Biochemist: Which surface does the binder cover? The target is a secreted protein from Chitinophagaceae, possibly just one domain of it, and the binder is a 90-residue minibinder.

Target: MKNLITSLLILIGFAAAGQTSGNGLKADASYCNVRFGYCIKYPEAVLFPQEESANSDGRVFFNKKDETVLAVFGRFNQDENGDPITLAKQYKDDLARLQKEATITYKSLGKDFYVISGKRKGKTFYHKMILKNDAFCFALLEYSDAEKAVFDKYAGVVASTFK

Starting binder: MKIIKITIPVKPGSILKIPIEEGLKAEDINKREDRSDFIIKPKPDHIEIVLPQFNPPPHFLKLKLSDGTIIRLKLEDGKLEIEIEIPEED

Structure prediction before any mutation:
Amino acid sequence: MKNLITSLLILIGFAAAGQTSGNGLKADASYCNVRFGYCIKYPEAVLFPQEESANSDGRVFFNKKDETVLAVFGRFNQDENGDPITLAKQYKDDLARLQKEATITYKSLGKDFYVISGKRKGKTFYHKMILKNDAFCFALLEYSDAEKAVFDKYAGVVASTFK
Amino acid sequence: MKIIKITIPVKPGSILKIPIEEGLKAEDINKREDRSDFIIKPKPDHIEIVLPQFNPPPHFLKLKLSDGTIIRLKLEDGKLEIEIEIPEED
């Protein structure tokens, strides 16, 4: 499906040496989704938004190696019959799914959001879901251990700016 | 009633095309009015359905065709379950 042209920007010979978490992460770019009404800030120096999905639910964001590090999207709050799903049920089901393949290191259920974070197969993840305008909106951050110096602080930005 | 069940692997954002008899109309009946995780594009002899790009949690779609056929989709973890219920008389 993807056109290979976009997969690669050449080259950076200088290696990241000067860009890895050098001066802390500046998350000064914004993505706001018109369909679901959520917004998030992200560091455009290290996260590269891909085209918005065909149904306009959200975007994925690549690192410099064209790997998905962040996915931000909305989903309408409904089950297979079109009935609303409670926040608590959505949290319970999401947690159970993650527990089958990951070690959960933090979990929290709030009034209109939840967070689940942990580790799986050499990666760290931080997932935040917010209930907004009768929809579940997700910011799913996951990055390799090699990228922890770049992205560990960004989980705090997701926590404070995803709304 | 005939029931057809299929499970296939899919890539996020794929387009599913379901052949239908020309002239049939479809409506999404398990959503709250104009809200759906899928994009449904009726064509004369098929329905195009753009699948959601994002995986968790499960996504559901229930369509009813004007001849009474019901199509149910469930998308979870890169797998698409398709169930088609066809009325015996038409």
């Amino acid at each position: 499906m993807k056109n290979l042209i976009t997969s690669l920007l050449i080259l950076i010979g200088f290696a990241a040496a000067g860009q890895t978490s050098g001066n802390g992460l500046k998350a000064d770019a914004s993505y706001c989704n018109v369909r679901f009404g959520y917004c998030i800030k992200y560091p455009e120096a290290v996260l590269f938004p891909q085209e918005e999905s065909a149904n306009s639910d959200g975007r994925v964001f690549f690192n410099k190696k064209d790997e998905t590090v962040l996915a931000v999207f909305g989903r309408f709050n409904q089950d297979e019959n079109g009935d609303p799903i409670t926040l608590a049920k959505q949290y319970k089901d999401d947690l159970a799914r993650l527990q089958k393949e990951a070690t959960i290191t933090y979990k929290s259920l709030g009034k209109d959001f939840y967070v689940i974070s942990g580790k799986r197969k050499g990666k760290t993840f931080y997932h935040k879901m917010i209930l907004k305008n009768d929809a579940f909106c997700f910011a799913l951050l996951e990055y390799s251990d090699a990228e922890k110096a770049v992205f560990d602080k960004y989980a705090g930005v997701v926590a404070s700016t995803f709304k | 009633m005939k029931i057809i069940k299929i499970t296939i692997p899919v890539k996020p954002g794929s387009i599913l095309k379901i052949p239908i008899e020309e002239g049939l109309k479809a409506e999404d009946i398990n959503k709250r009015e104009d809200r759906s995780d899928f994009i449904i594009k009726p064509k004369p002899d098929h329905i195009e359905i753009v699948l959601p790009q994002f995986n968790p949690p499960p996504h559901f779609l229930k369509l009813k065709l004007s001849d009474g056929t019901i199509i149910r989709l469930k998308l979870e973890d890169g797998k698409l379950e398709i169930e088609i219920e066809i009325p015996e008389e038409d």

Structural biologist: It covers a stretch of strands and the loops around them. Binder Phe54 lies against target Val60 and Phe73, and binder residues 57 to 59 run past target Arg75. At the edges are target Glu80, Arg97 and Asp134. All the structures and binding effects here come from computation, not measurement.

Biochemist: The first mutant is E76I. Binder Glu76, on a strand, forms a salt bridge with target Arg97. What happens?

Structural biologist: The swap is predicted to be tolerated, with about the same ranking. Ile76 finds no lasting partner, so the bridge seems dispensable in this setting. The starting binder remains the working design.

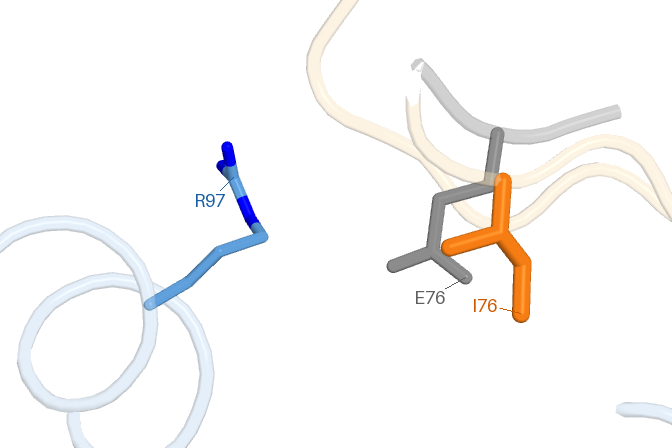
The E76I swap near target Arg97, with the old side chain gray, the new one orange and target residues blue. Dashes in these pictures mark polar contacts in a single prediction; the text counts only contacts that most of the models share.

Biochemist: Next come R35T, F54H and P57A. Binder Arg35 rests on target Phe76, Phe54 on the patch around Val60 and Phe73, and Pro57 on Arg75 and Phe138.

Structural biologist: This mutant ranks worse, and the model cannot place it reliably. Polar histidine may suit that greasy patch poorly, but the swaps cannot be judged separately.

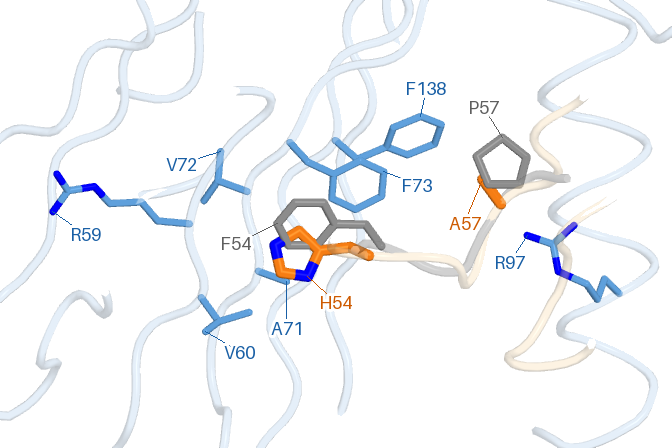
F54H and P57A, with target residues including Val60, Phe73 and Phe138.

Biochemist: What about P57H with F60N? Binder Pro57 touches target Arg75 and Phe138, while Phe60 lies against Asp79 and Glu80.

Structural biologist: Predicted affinity is higher, and this becomes the working design. His57 keeps proline's partners, reaches target Asp94 and hydrogen-bonds to Gln90. Asn60 retains Glu80, while binder Pro58 loses its backbone hydrogen bond to Arg75. A ring that both packs and hydrogen-bonds plausibly suits this partly polar site, though either swap could supply the gain.

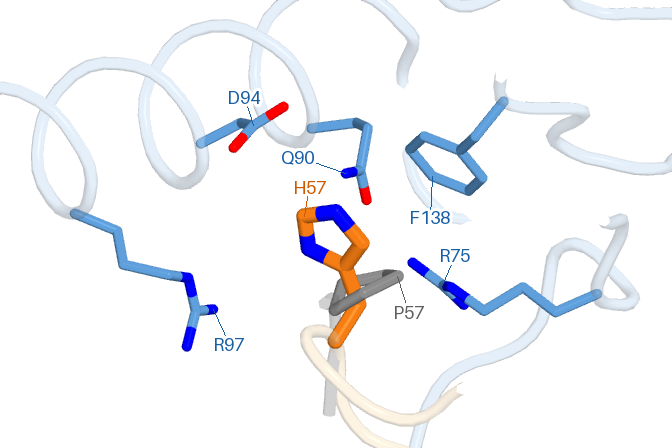
P57H among target Arg75, Gln90, Asp94 and Phe138.

Biochemist: Now R32M, R35Y and E76R. Binder Arg32 pairs with target Asp134, and Glu76 with Arg97. Binder Arg35 touches Phe76 and makes a backbone hydrogen bond with Gln78.

Structural biologist: Together they are predicted to be severely damaging, and no dependable bound structure emerges. Removing positive charge near Asp134 and adding it near Arg97 could both contribute.

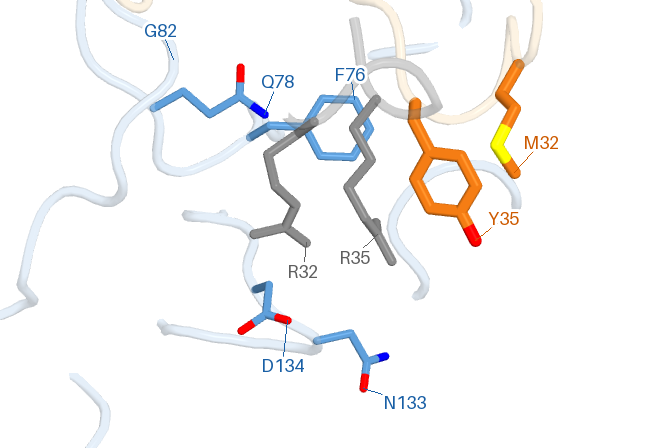
R32M and R35Y near target Phe76, Gln78 and Asp134.

Biochemist: And R35H, Q53V and H57F? Besides Arg35, those replace binder Gln53, which touches target Ser53, and His57, with its bond to Gln90.

Structural biologist: By the model, this mutant is less likely to bind, and its placement is uncertain. Phenylalanine cannot make histidine's side-chain hydrogen bond, but that is only one possible cause.

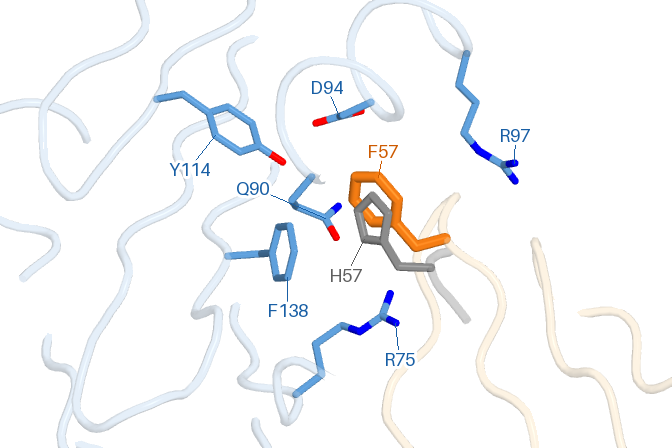
H57F beside target Arg75, Gln90, Asp94 and Phe138.

Biochemist: L75F changes a binder strand residue that has no persistent contact with the target. Does it matter?

Structural biologist: It is expected to reduce affinity. Phe75 makes no steady contact either. Binder Pro58 regains its bond to target Arg75, but His57 loses Asp94. The larger ring may disturb the binder's own packing, though the contacts don't establish that.

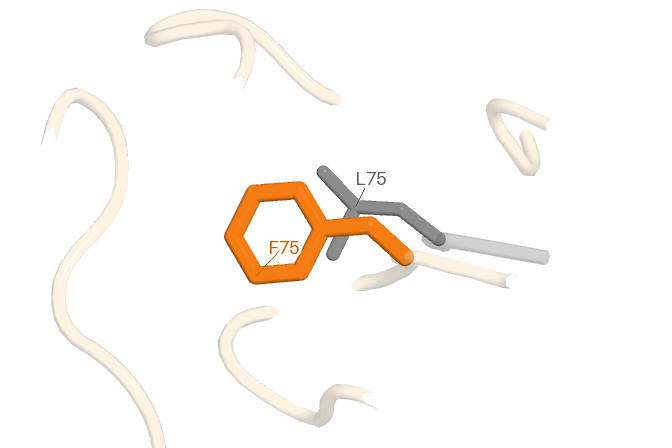
L75F, with no target residue near enough to be drawn.

Biochemist: Then R35Y with N60D, where binder Arg35 meets target Phe76 and Gln78, and Asn60 meets Glu80?

Structural biologist: The pair ranks worse, with no trustworthy docking arrangement. Aspartate could be repelled by Glu80, and tyrosine removes a positive charge. Their effects remain entangled.

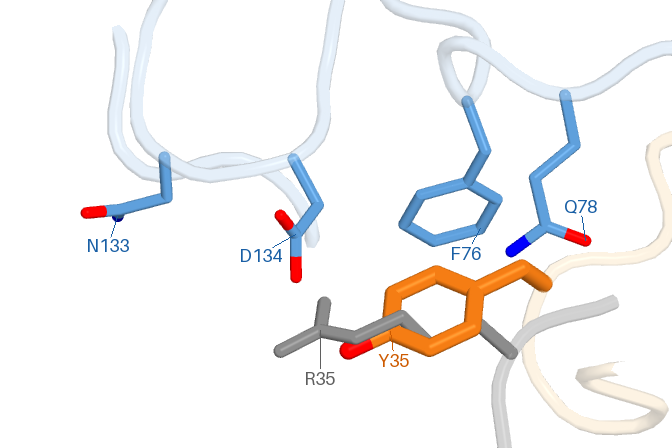
R35Y near target Phe76, Gln78, Asn133 and Asp134.

Biochemist: E76D shortens the binder side chain that pairs with target Arg97. How does it fare?

Structural biologist: Predicted affinity is lower. Asp76 loses the bridge, and among other shifts, binder His57 loses target Asp94. Isoleucine gave up the bridge harmlessly in the starting binder, so that loss may not be the whole explanation. Aspartate's poor fit to strands could matter.

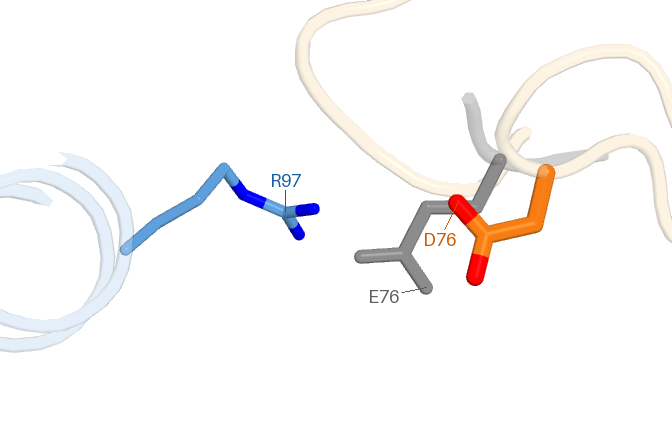
E76D opposite target Arg97.

Biochemist: Suppose R32H and R35Y replace the binder arginines that contact target Asp134 and Phe76, respectively.

Structural biologist: That is predicted to be damaging. His32 touches target Gln78 instead of pairing with Asp134. Tyr35 still leans on Phe76 but lacks the backbone bond to Gln78. I infer that these rings replace the arginines' polar interactions poorly.

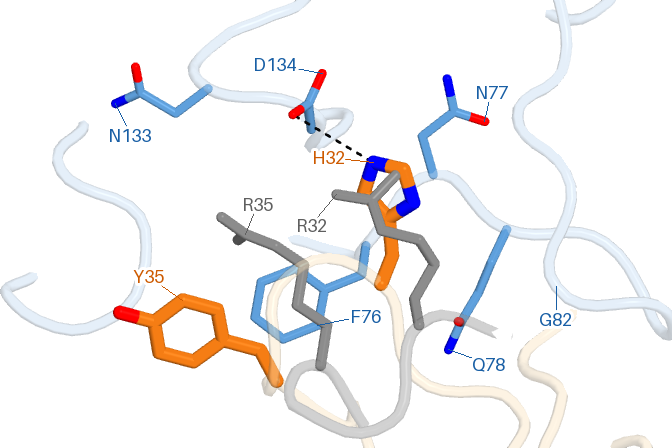
R32H and R35Y with target Phe76, Gln78 and Asp134.

Biochemist: What does E76R do alone, reversing the charge of the binder's partner for target Arg97?

Structural biologist: It ranks worse, and the model settles on no clear binding geometry. Repulsion from Arg97 is a reasonable guess, since neutral isoleucine was tolerated earlier.

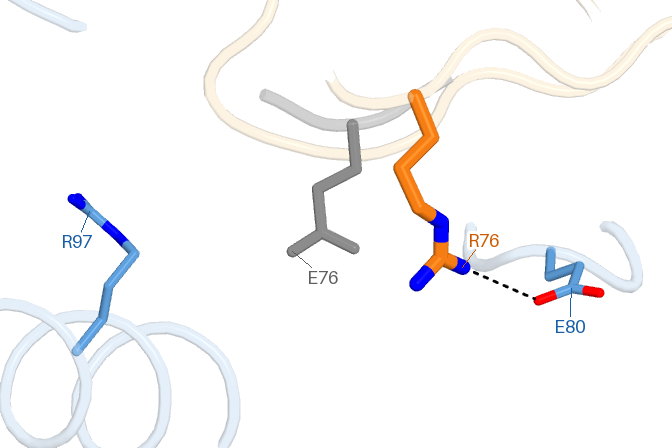
E76R with target Glu80 and Arg97.

Biochemist: Next is D37N. Binder Asp37, in a loop, touches target Arg75 and hydrogen-bonds to Phe76's backbone, while its own backbone bonds to Asn55.

Structural biologist: This swap is expected to enhance affinity, so it joins the working design. Asn37 keeps those hydrogen bonds and adds bonds to target Asp57 and the Gly74 backbone. Binder Pro58 also recovers its bond to Arg75. The likely reason is that an amide can donate hydrogen bonds to carboxylate and carbonyl oxygens, which charged aspartate cannot.

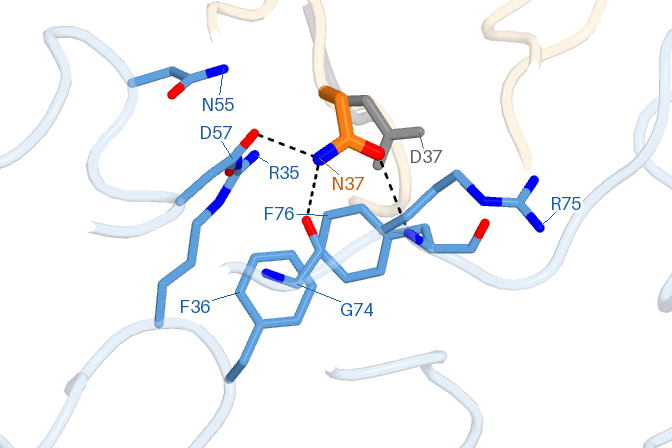
D37N among target Asn55, Asp57, Gly74 and Phe76.

Biochemist: How about N37D with N60V? Binder Asn37 holds that network, and Asn60 sits against target Glu80.

Structural biologist: Predicted affinity is far lower. Asp37 forms a salt bridge with target Arg75 but gives up Asp57 and Gly74, and binder His57 loses Phe138. Val60 still touches Glu80. The reversal at 37 probably contributes, given the preceding comparison, although valine's share is unresolved.

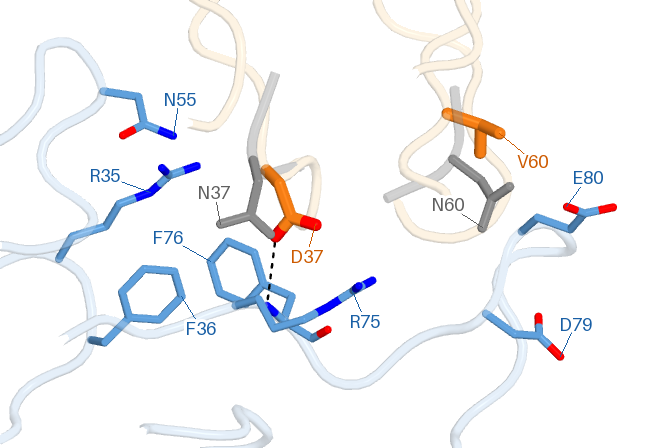
N37D and N60V with target Asn55, Arg75, Phe76 and Glu80.

Biochemist: Now E33K, P56Q and N60V. Binder Glu33 has no regular target partner, Pro56 rests on target Phe73, and Asn60 on Glu80.

Structural biologist: The combination is predicted to be advantageous and becomes the working design. Lys33 has no steady partner, Gln56 only grazes target Phe73 and Leu140, and Val60 keeps Glu80. Binder Asn30 and Arg32 gain hydrogen bonds to target Gln78. Their loop may sit better, perhaps helped by extra positive charge near an acidic surface, but no single swap can take the credit.

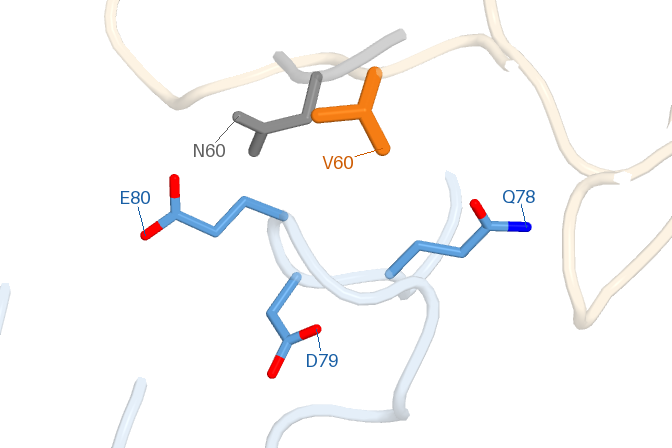
N60V beside target Gln78, Asp79 and Glu80.

Biochemist: What of K31S, S36I and P58E? Binder Lys31 touches target Gly82 and pairs with Asp83. Binder Ser36 and Pro58 make backbone hydrogen bonds to target Arg35 and Arg75, respectively.

Structural biologist: The model makes this mutant less likely to bind. Ile36 and Glu58 preserve the backbone bonds, but Ser31 loses lysine's contacts, and binder Asn30 and Arg32 lose their hydrogen bonds to target Gln78. A loosened loop could explain the decline.

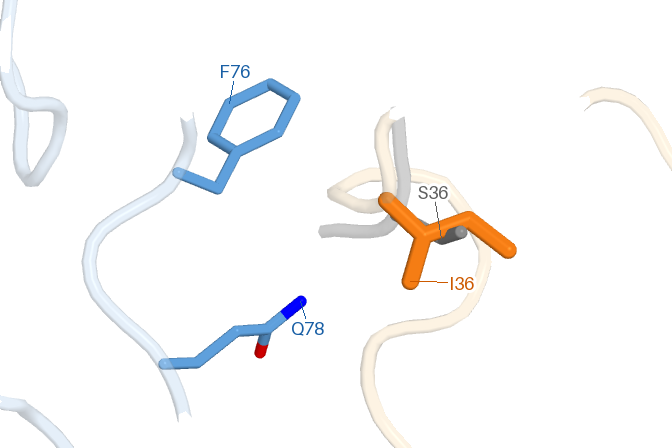
S36I near target Phe76 and Gln78.

Biochemist: And K31H with I39H? Binder Lys31 has that bridge to target Asp83, and Ile39 lies against Asn55.

Structural biologist: They rank worse than the working design. His39 still contacts target Asn55, whereas His31 merely brushes Gln78, and neighbouring hydrogen bonds rearrange. Both mutants lacking Lys31 lose the Asp83 bridge, which suggests it is useful, though neither isolates it.

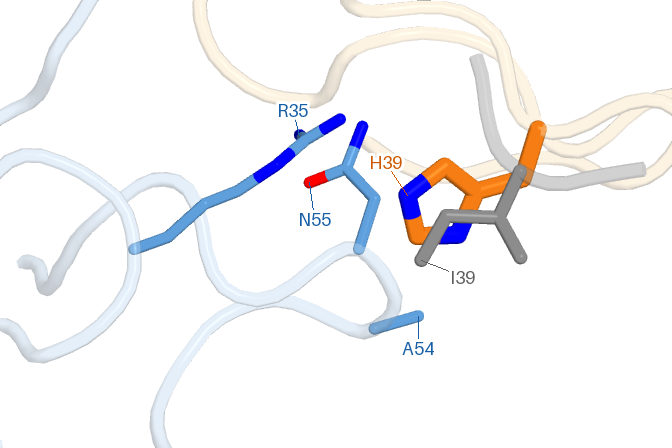
I39H near target Arg35, Ala54 and Asn55.

Biochemist: Which design comes out best overall?

Structural biologist: The one carrying E33K, D37N, P56Q, P57H and F60V, the last by way of asparagine. It ranks far better than the start, and its interface is predicted with confidence.

Final binder: MKIIKITIPVKPGSILKIPIEEGLKAEDINKRKDRSNFIIKPKPDHIEIVLPQFNQHPHVLKLKLSDGTIIRLKLEDGKLEIEIEIPEED

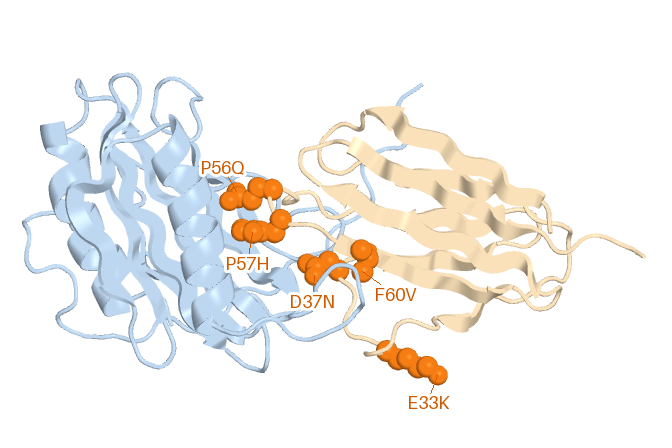
The whole final complex, with the target pale blue, the binder pale orange and side chains that differ from the start as orange spheres.

Biochemist: So what does this target want from a binder?

Structural biologist: Most clearly, the predictions favor a neutral amide at binder position 37, bonding to target Asp57 and the Gly74 and Phe76 backbone. Less directly, they favor long, positive side chains at binder 31, 32 and 35, facing target Asp83 and Asp134. They also support a hydrophobic ring at binder 54 against target Val60 and Phe73, and histidine at 57, packing on target Arg75 and Phe138 while bonding to Gln90 and Asp94. Valine is accommodated at binder 60.

They argue against aspartate at binder 37, phenylalanine at 75, and aspartate or arginine at 76. Replacing the positive residues of the binder's loop at 31 to 35 is also disfavored, though that evidence comes entirely from combined swaps.